# Design review: a nanobody against a Sphingobacterium RadC-like JAB domain protein

The starting design is a 121-residue nanobody (VHH), modelled against the strands and adjoining loops of a RadC-like JAB domain-containing protein from Sphingobacterium. The target sequence may represent one domain of that protein.

Target: MSHFVHTFSISSTVLTKKKEVLDYLNLRVPGILFTAIYLDDHLTYLFVKTKGRVSDLILLLLVQKGIVTQLLNSDVSNGNVDIPIIV

Starting nanobody: QVQLVESGGGLVQAGGSLRLSCAASGFTSNNYIMRWYRQAPGKEREWVAAIFWSSGITYYADSVKGRFTISRDNAKNTVYLQMNSLKPEDTAVYYCNVKDLSNFIRFTDYWGQGTQVTVSA

The predicted pose of the binder on its target:
Amino acid sequence: MSHFVHTFSISSTVLTKKKEVLDYLNLRVPGILFTAIYLDDHLTYLFVKTKGRVSDLILLLLVQKGIVTQLLNSDVSNGNVDIPIIV
Amino acid sequence: QVQLVESGGGLVQAGGSLRLSCAASGFTSNNYIMRWYRQAPGKEREWVAAIFWSSGITYYADSVKGRFTISRDNAKNTVYLQMNSLKPEDTAVYYCNVKDLSNFIRFTDYWGQGTQVTVSA
Repeated sequence: MSHFVHTFSISSTVLTKKKEVLDYLNLRVPGILFTAIYLDDHLTYLFVKTKGRVSDLILLLLVQKGIVTQLLNSDVSNGNVDIPIIV
Repeated sequence: QVQLVESGGGLVQAGGSLRLSCAASGFTSNNYIMRWYRQAPGKEREWVAAIFWSSGITYYADSVKGRFTISRDNAKNTVYLQMNSLKPEDTAVYYCNVKDLSNFIRFTDYWGQGTQVTVSA
């Protein structure tokens, strides 16, 4: 079964409301396996691993919540791409 | 293994232009962000510009917006930094950086050796 990893840039303002945003996505997007937010020097990344091709749905939901968002990559998870399991 | 080779640095008068190149090799996926950083003497390394390899989306530091342009040539695995309207405060060693976003357990950064840019008044 193929999994997909979606990579977004998101507004750093999400860092003050991480739980709210991640809970919102988990409730509204079917088949989320994993989410992570990562802060780099100049970008805040959102990674979402899913069972289906749902990058457009995730983007729509984030934009509807007023979060400045761009889709950077969405691709099939290969055997060398691992996301930390966060329960 | 990822390798990065920068070129195009040099001496230029204020108001002039330079084009930096960063040739990349050894990539095994397409989920990379390619970046330029710079470090002036006595200062910390600072981010300048970024381009996402797969989407082509670009980002710029405020200090260079409107003057610098980052671009890529997918066929050559090469990233460029076109620097226009150069100022003495742009004088620095410019570093090419690649962050591999394909392995979220470990985000790996790769750095070039740097190329000197000197802008004379």

All structures and binding changes here are computed predictions, not experimental observations. Residues are numbered sequentially along each chain, without an antibody numbering scheme.

In CDR1, N31 hydrogen-bonds to target T7 and R35 forms a salt bridge with target D40. Framework residues Y37 and W47 meet the same target loop at D41 and H42. CDR2 gathers F52, S54 and S55 around target L72, while its I57 rests on target Q70 and its Y59 hydrogen-bonds to target S9. In CDR3, L101, F104 and F107 surround target F47, and I105 lies against target D82 and I83.

Each round mutates the incumbent, the best design so far, and is judged against it.

## Round 1: F104W

Predicted binding is essentially unchanged by F104W. The larger CDR3 ring still touches target V5, F47 and I83, but trades V81 for P84 and loses the backbone hydrogen bond to D82. The extra bulk brings no evident benefit, and the starting design stays.

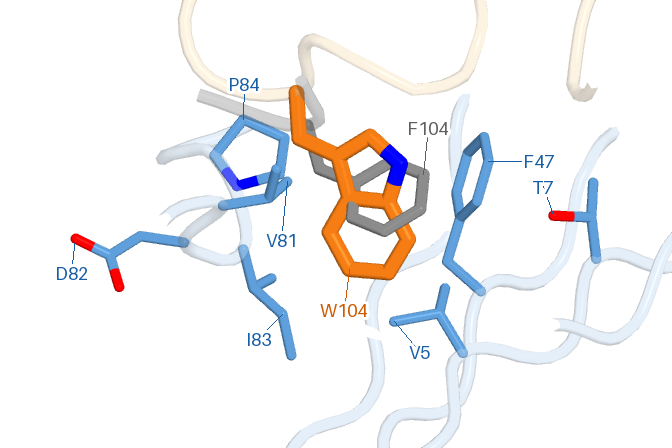
F104W near target V5, F47, I83 and P84, with the old side chain in gray, the new one in orange and target residues in blue. Each close-up shows one of several predicted models, with close polar atoms joined by dashes; the text goes by what most predictions agree on, which may be fewer bonds.

## Round 2: R35P and S54T

Together, R35P and S54T lower predicted affinity and are dropped. The mutant cannot be placed reliably, so its contacts are unknown. Proline cannot reproduce the salt bridge to target D40 and may strain the nanobody backbone, while threonine adds a methyl group where serine hydrogen-bonds to target L72 and N73. Either could contribute.

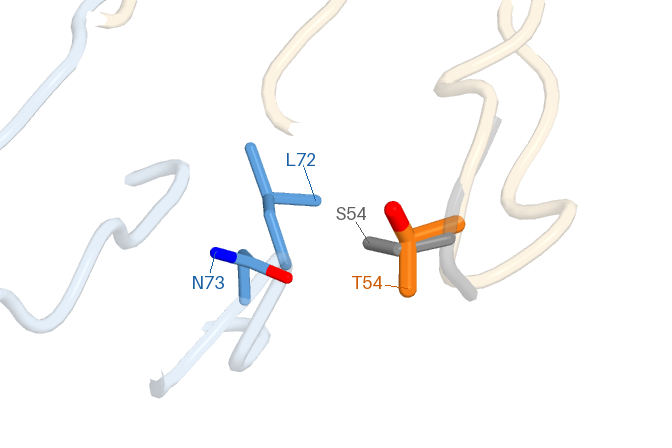
S54T beside target L72 and N73.

## Round 3: F52W, F104Y and I105L

The combination of F52W, F104Y and I105L is inferior by the score, leaving the incumbent in place. It enlarges the CDR2 ring that lies on target Y45 and L72 and alters the CDR3 residues beside target I83. With no dependable pose for the mutant, contacts cannot explain the loss.

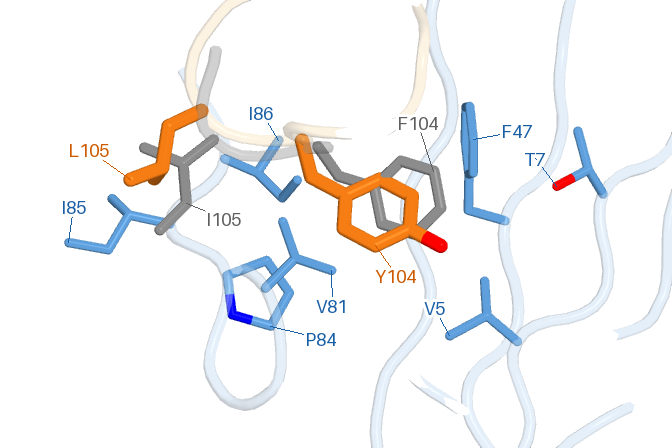
F104Y and I105L with target V5, F47, V81 and P84.

## Round 4: F52H

With F52H, predicted binding is greatly improved, and this design becomes the incumbent. Histidine keeps the contact with target L72 but gives up target Y45. Elsewhere, binder S54 loses its hydrogen bonds to target L72 and N73, binder F104 leaves target V5, and binder Y59 settles against target S9.

A smaller, more polar ring may suit a site where target L72 adjoins the polar N73. That is only an inference, since the contact changes are mostly losses and do not explain so large a gain.

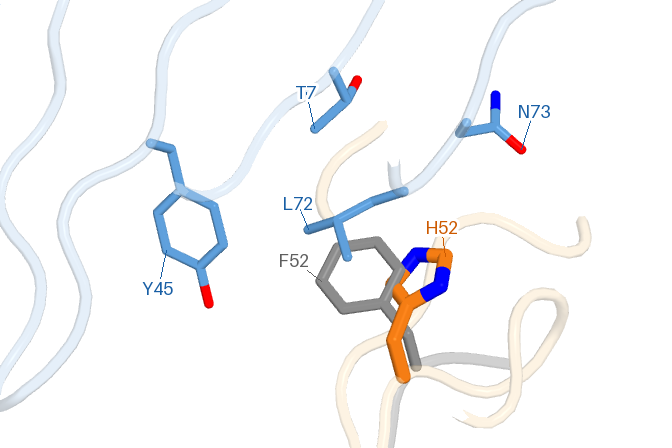
F52H among target T7, Y45, L72 and N73.

## Round 5: F107L

F107L leaves predicted affinity about level and is not adopted. Leucine meets target Y38 and F47 just as phenylalanine does, suggesting that this CDR3 position can provide its hydrophobic contact without an aromatic ring.

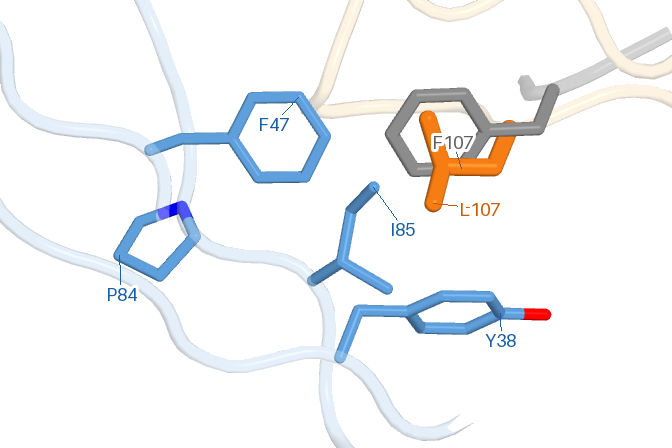
F107L against target Y38 and F47.

## Round 6: N30S and H52F

Pairing N30S with H52F is predicted to destabilize the complex severely, and neither is kept. In CDR1, N30 only grazes target N73, whereas serine hydrogen-bonds to target D75. The restored phenylalanine reaches target L43 and Y45 as well as L72, so the design fares worse despite added contacts. Given round 4, the reversion at binder position 52 is the likelier cause.

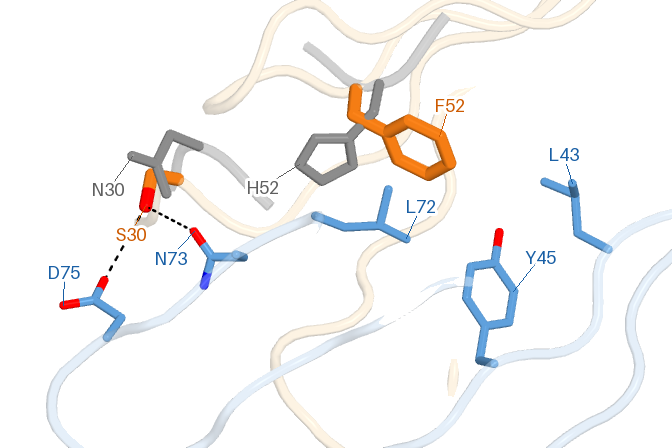
H52F and N30S with target L43, Y45, L72, N73 and D75.

## Round 7: N30S, H52N and F104M

Predicted binding is sharply reduced by N30S, H52N and F104M, so the incumbent stands. Binder position 30 stays at the fringe of target N73, and asparagine at 52 still meets target L72. Methionine at 104 keeps target I83 and exchanges D82 for F47 and P84. Polarity alone may be no substitute for the histidine ring, but the three effects cannot be separated.

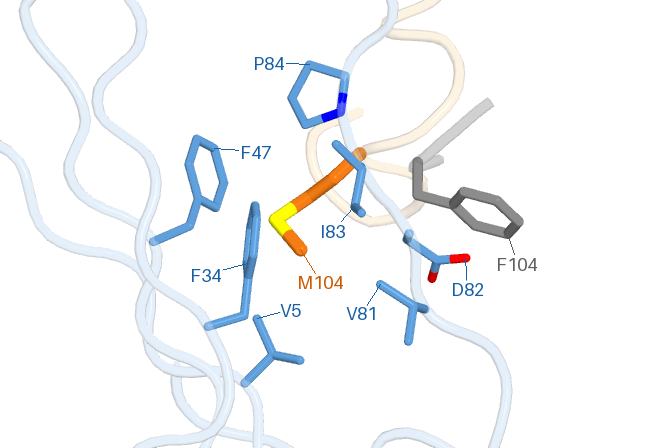
F104M near target F47, D82, I83 and P84.

## Round 8: F104L and I105R

F104L with I105R gives higher predicted affinity, and both are carried forward. In the incumbent, F104 lies on target D82 and I83; leucine instead engages F34 and F47 on the target strands. Binder I105 has no persistent contact by this stage, and arginine just brushes target D82.

An aliphatic side chain may fit the aromatic patch better, and a positive charge may suit the acidic loop. Neither mutation is tested alone.

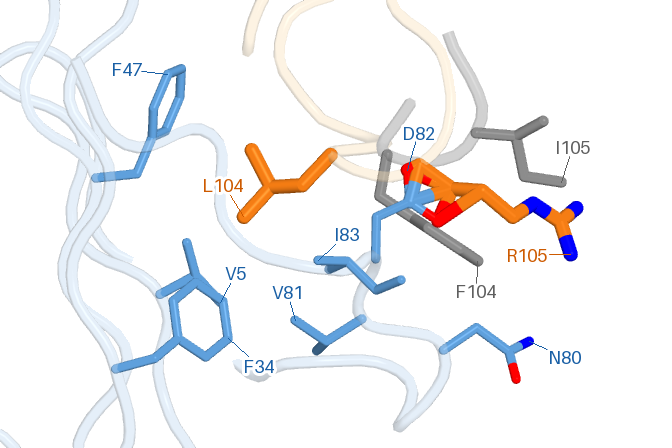
F104L and I105R with target F34, F47, D82 and I83.

## Round 9: I33M

I33M is predicted to stabilize the complex and joins the incumbent. Isoleucine at this CDR1 position hardly reaches target L43 and Y45, while methionine rests against both. Its longer, unbranched side chain plausibly closes a small gap over these hydrophobic residues.

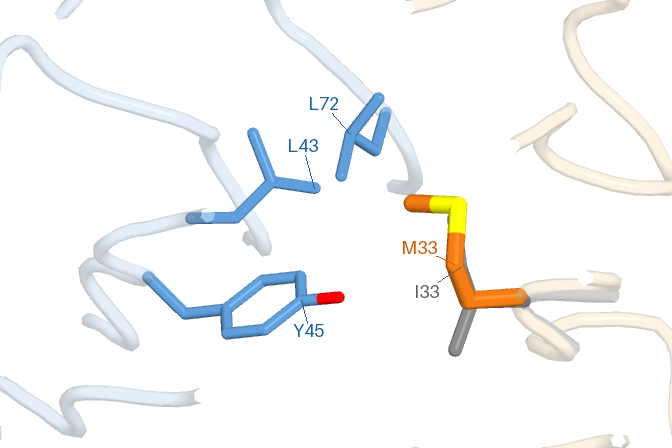
I33M beside target L43, Y45 and L72.

## Round 10: R35Y, Y59F and L101I

Predicted affinity is much lower with R35Y, Y59F and L101I, and the set is discarded. Tyrosine at binder position 35 replaces the salt bridge with hydrogen bonds to target D40 and Y45. Phenylalanine at 59 still covers target S9 and L43 but lacks the hydroxyl for hydrogen bonding to S9 and Q70. Isoleucine at 101 holds target Y45 and loses F47. Each mutation gives something up, so the cost may be shared.

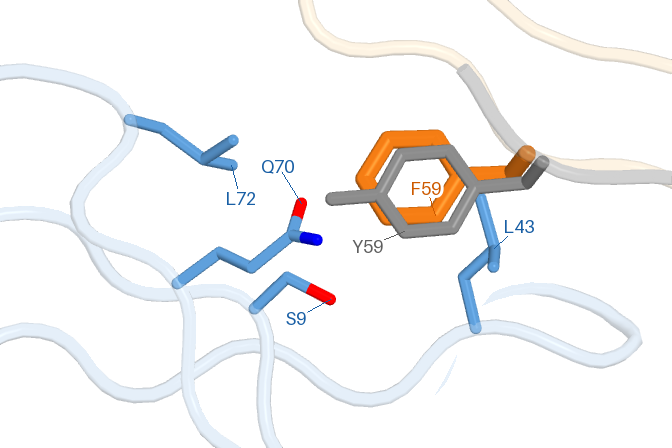
Y59F among target S9, L43, Q70 and L72.

## Round 11: N30S and F107L

N30S plus F107L makes no appreciable difference to predicted binding, and the incumbent is retained. Binder position 30 remains peripheral. Leucine at 107 keeps target Y38 but here loses F47, while binder S54 regains a hydrogen bond to target N73. Since F107L alone is also neutral in round 5, N30S probably matters little.

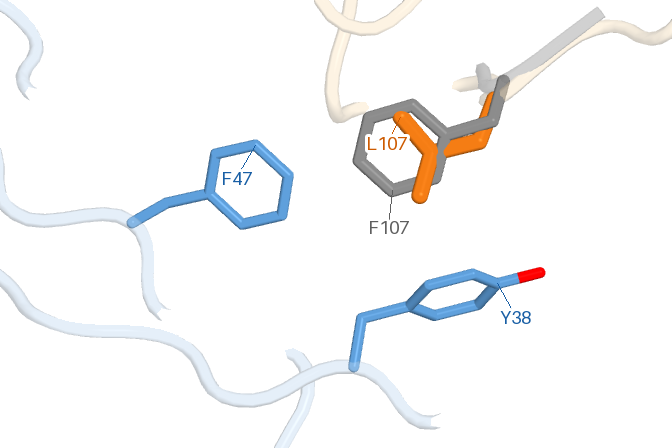
F107L next to target Y38 and F47.

## Round 12: Y59A and R105I

The design carrying Y59A and R105I is far inferior by the score and is set aside. Alanine loses the tyrosine's hydrogen bonds to target S9 and Q70 and scarcely reaches L43. Isoleucine at binder position 105 contacts target D82, as arginine now does in the incumbent. The contacts point toward Y59A, although removing the charge near target D82 could also matter.

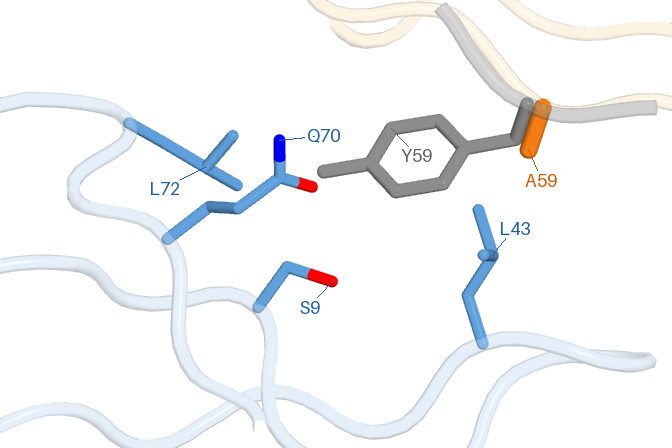
Y59A with target S9, L43, Q70 and L72.

## Round 13: N30S and H52F

On the current incumbent, N30S and H52F again reduce predicted binding greatly and are rejected. Serine stays marginal, while phenylalanine touches target N73 in addition to L72. Binder S55 and I57 lose contact with target L72, and binder Y59 no longer packs against target S9. New hydrogen bonds from binder S54 and K99 evidently do not compensate. Phenylalanine may disturb how the rest of CDR2 sits.

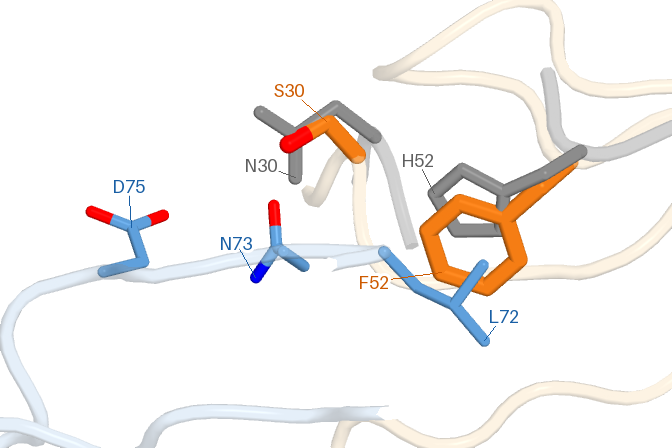
H52F and N30S near target L72, N73 and D75.

## Round 14: H52I

H52I is predicted to destabilize the complex strongly, so histidine stays. The mutant's placement is too uncertain to tell whether the contact with target L72 survives. Taken with the other variants, the result suggests that this CDR2 position benefits from histidine's combination of a compact, flat shape and polarity.

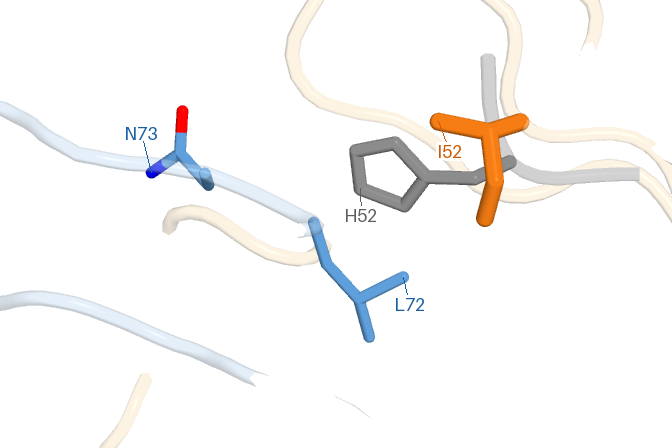
H52I beside target L72 and N73.

## Round 15: R35T

Predicted affinity is lower with R35T, and arginine is retained. Short, uncharged threonine loses the salt bridge to target D40 and finds no lasting contact in its place. Binder S55 also leaves target L72, and binder L104 leaves target F34. This single mutation supports the value of a long, positive side chain facing the acidic loop.

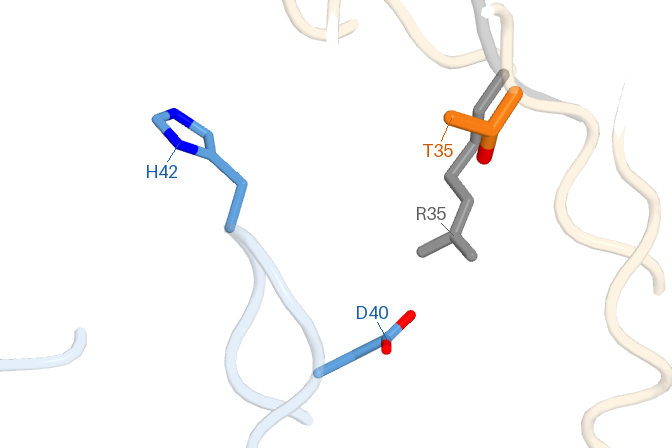
R35T with target D40 and H42.

## Round 16: S54G, L104M and F107L

Predicted binding is improved by S54G, L104M and F107L, and all three are kept. Serine at binder position 54 only skims target L72 and N73, and glycine makes no consistent contact. Methionine at 104 keeps target F34 and F47, exchanges V81 and P84 for V5 and K49, and hydrogen-bonds through its backbone to target Y38. Leucine at 107 preserves the contacts with target Y38 and F47.

The pose also shifts, with binder K99 reaching target Y45 and binder Y59 losing its packing against target S9. Flexible methionine and glycine may let the loops settle more favorably, but no single mutation can take the credit.

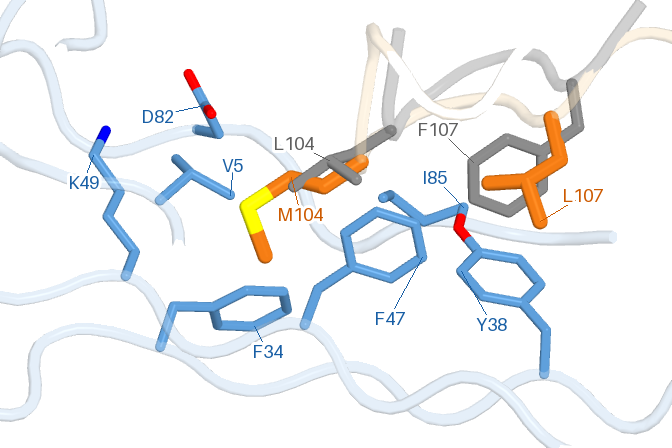
L104M and F107L among target V5, F34, Y38, F47 and K49.

## The final design

The best design comes from round 16 and carries I33M, F52H, S54G, F104M, I105R and F107L relative to the start. Its predicted affinity is far higher than that of the starting nanobody, and its interface is modelled with confidence.

Final nanobody: QVQLVESGGGLVQAGGSLRLSCAASGFTSNNYMMRWYRQAPGKEREWVAAIHWGSGITYYADSVKGRFTISRDNAKNTVYLQMNSLKPEDTAVYYCNVKDLSNMRRLTDYWGQGTQVTVSA

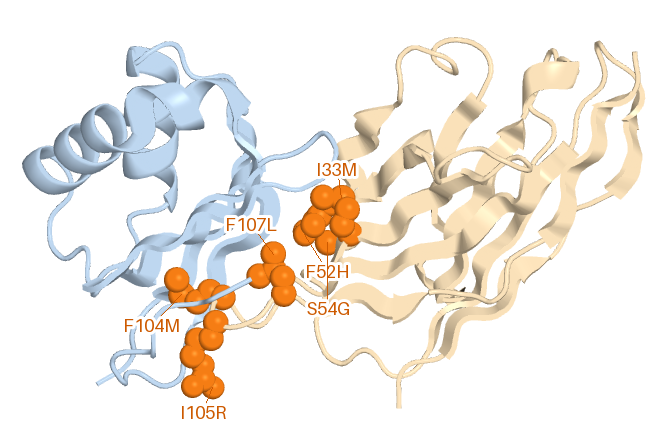
The whole final complex, with the target in pale blue, the binder in pale orange and side chains that differ from the start as orange spheres.

## What this target wants from a binder

The predictions most clearly favor histidine at binder position 52, against target L72. Single mutations also support methionine at 33, reaching target Y45, and arginine at 35, paired with target D40. Tyrosine at binder position 59 appears valuable for hydrogen bonding to target S9 and Q70, although it is only ever replaced alongside other mutations.

Over the target's aromatic patch of F34, Y38 and F47, the favored CDR3 is aliphatic, with L101, methionine or leucine at 104, and leucine at 107, where phenylalanine does about as well. Binder R105 near target D82 and binder G54 both belong to favorable combinations, but their own contributions are unresolved. Binder N31, Y37, W47, I57 and K99 also carry the interface and remain untested.

The predictions argue against purely hydrophobic replacements for binder H52, removing the charge at 35 and, less certainly, trimming Y59. Enlarging binder position 104 to tryptophan offers no gain. Added contacts alone are a poor guide on this surface, where a compact polar ring at 52 is favored over a larger hydrophobic one that touches more of the target.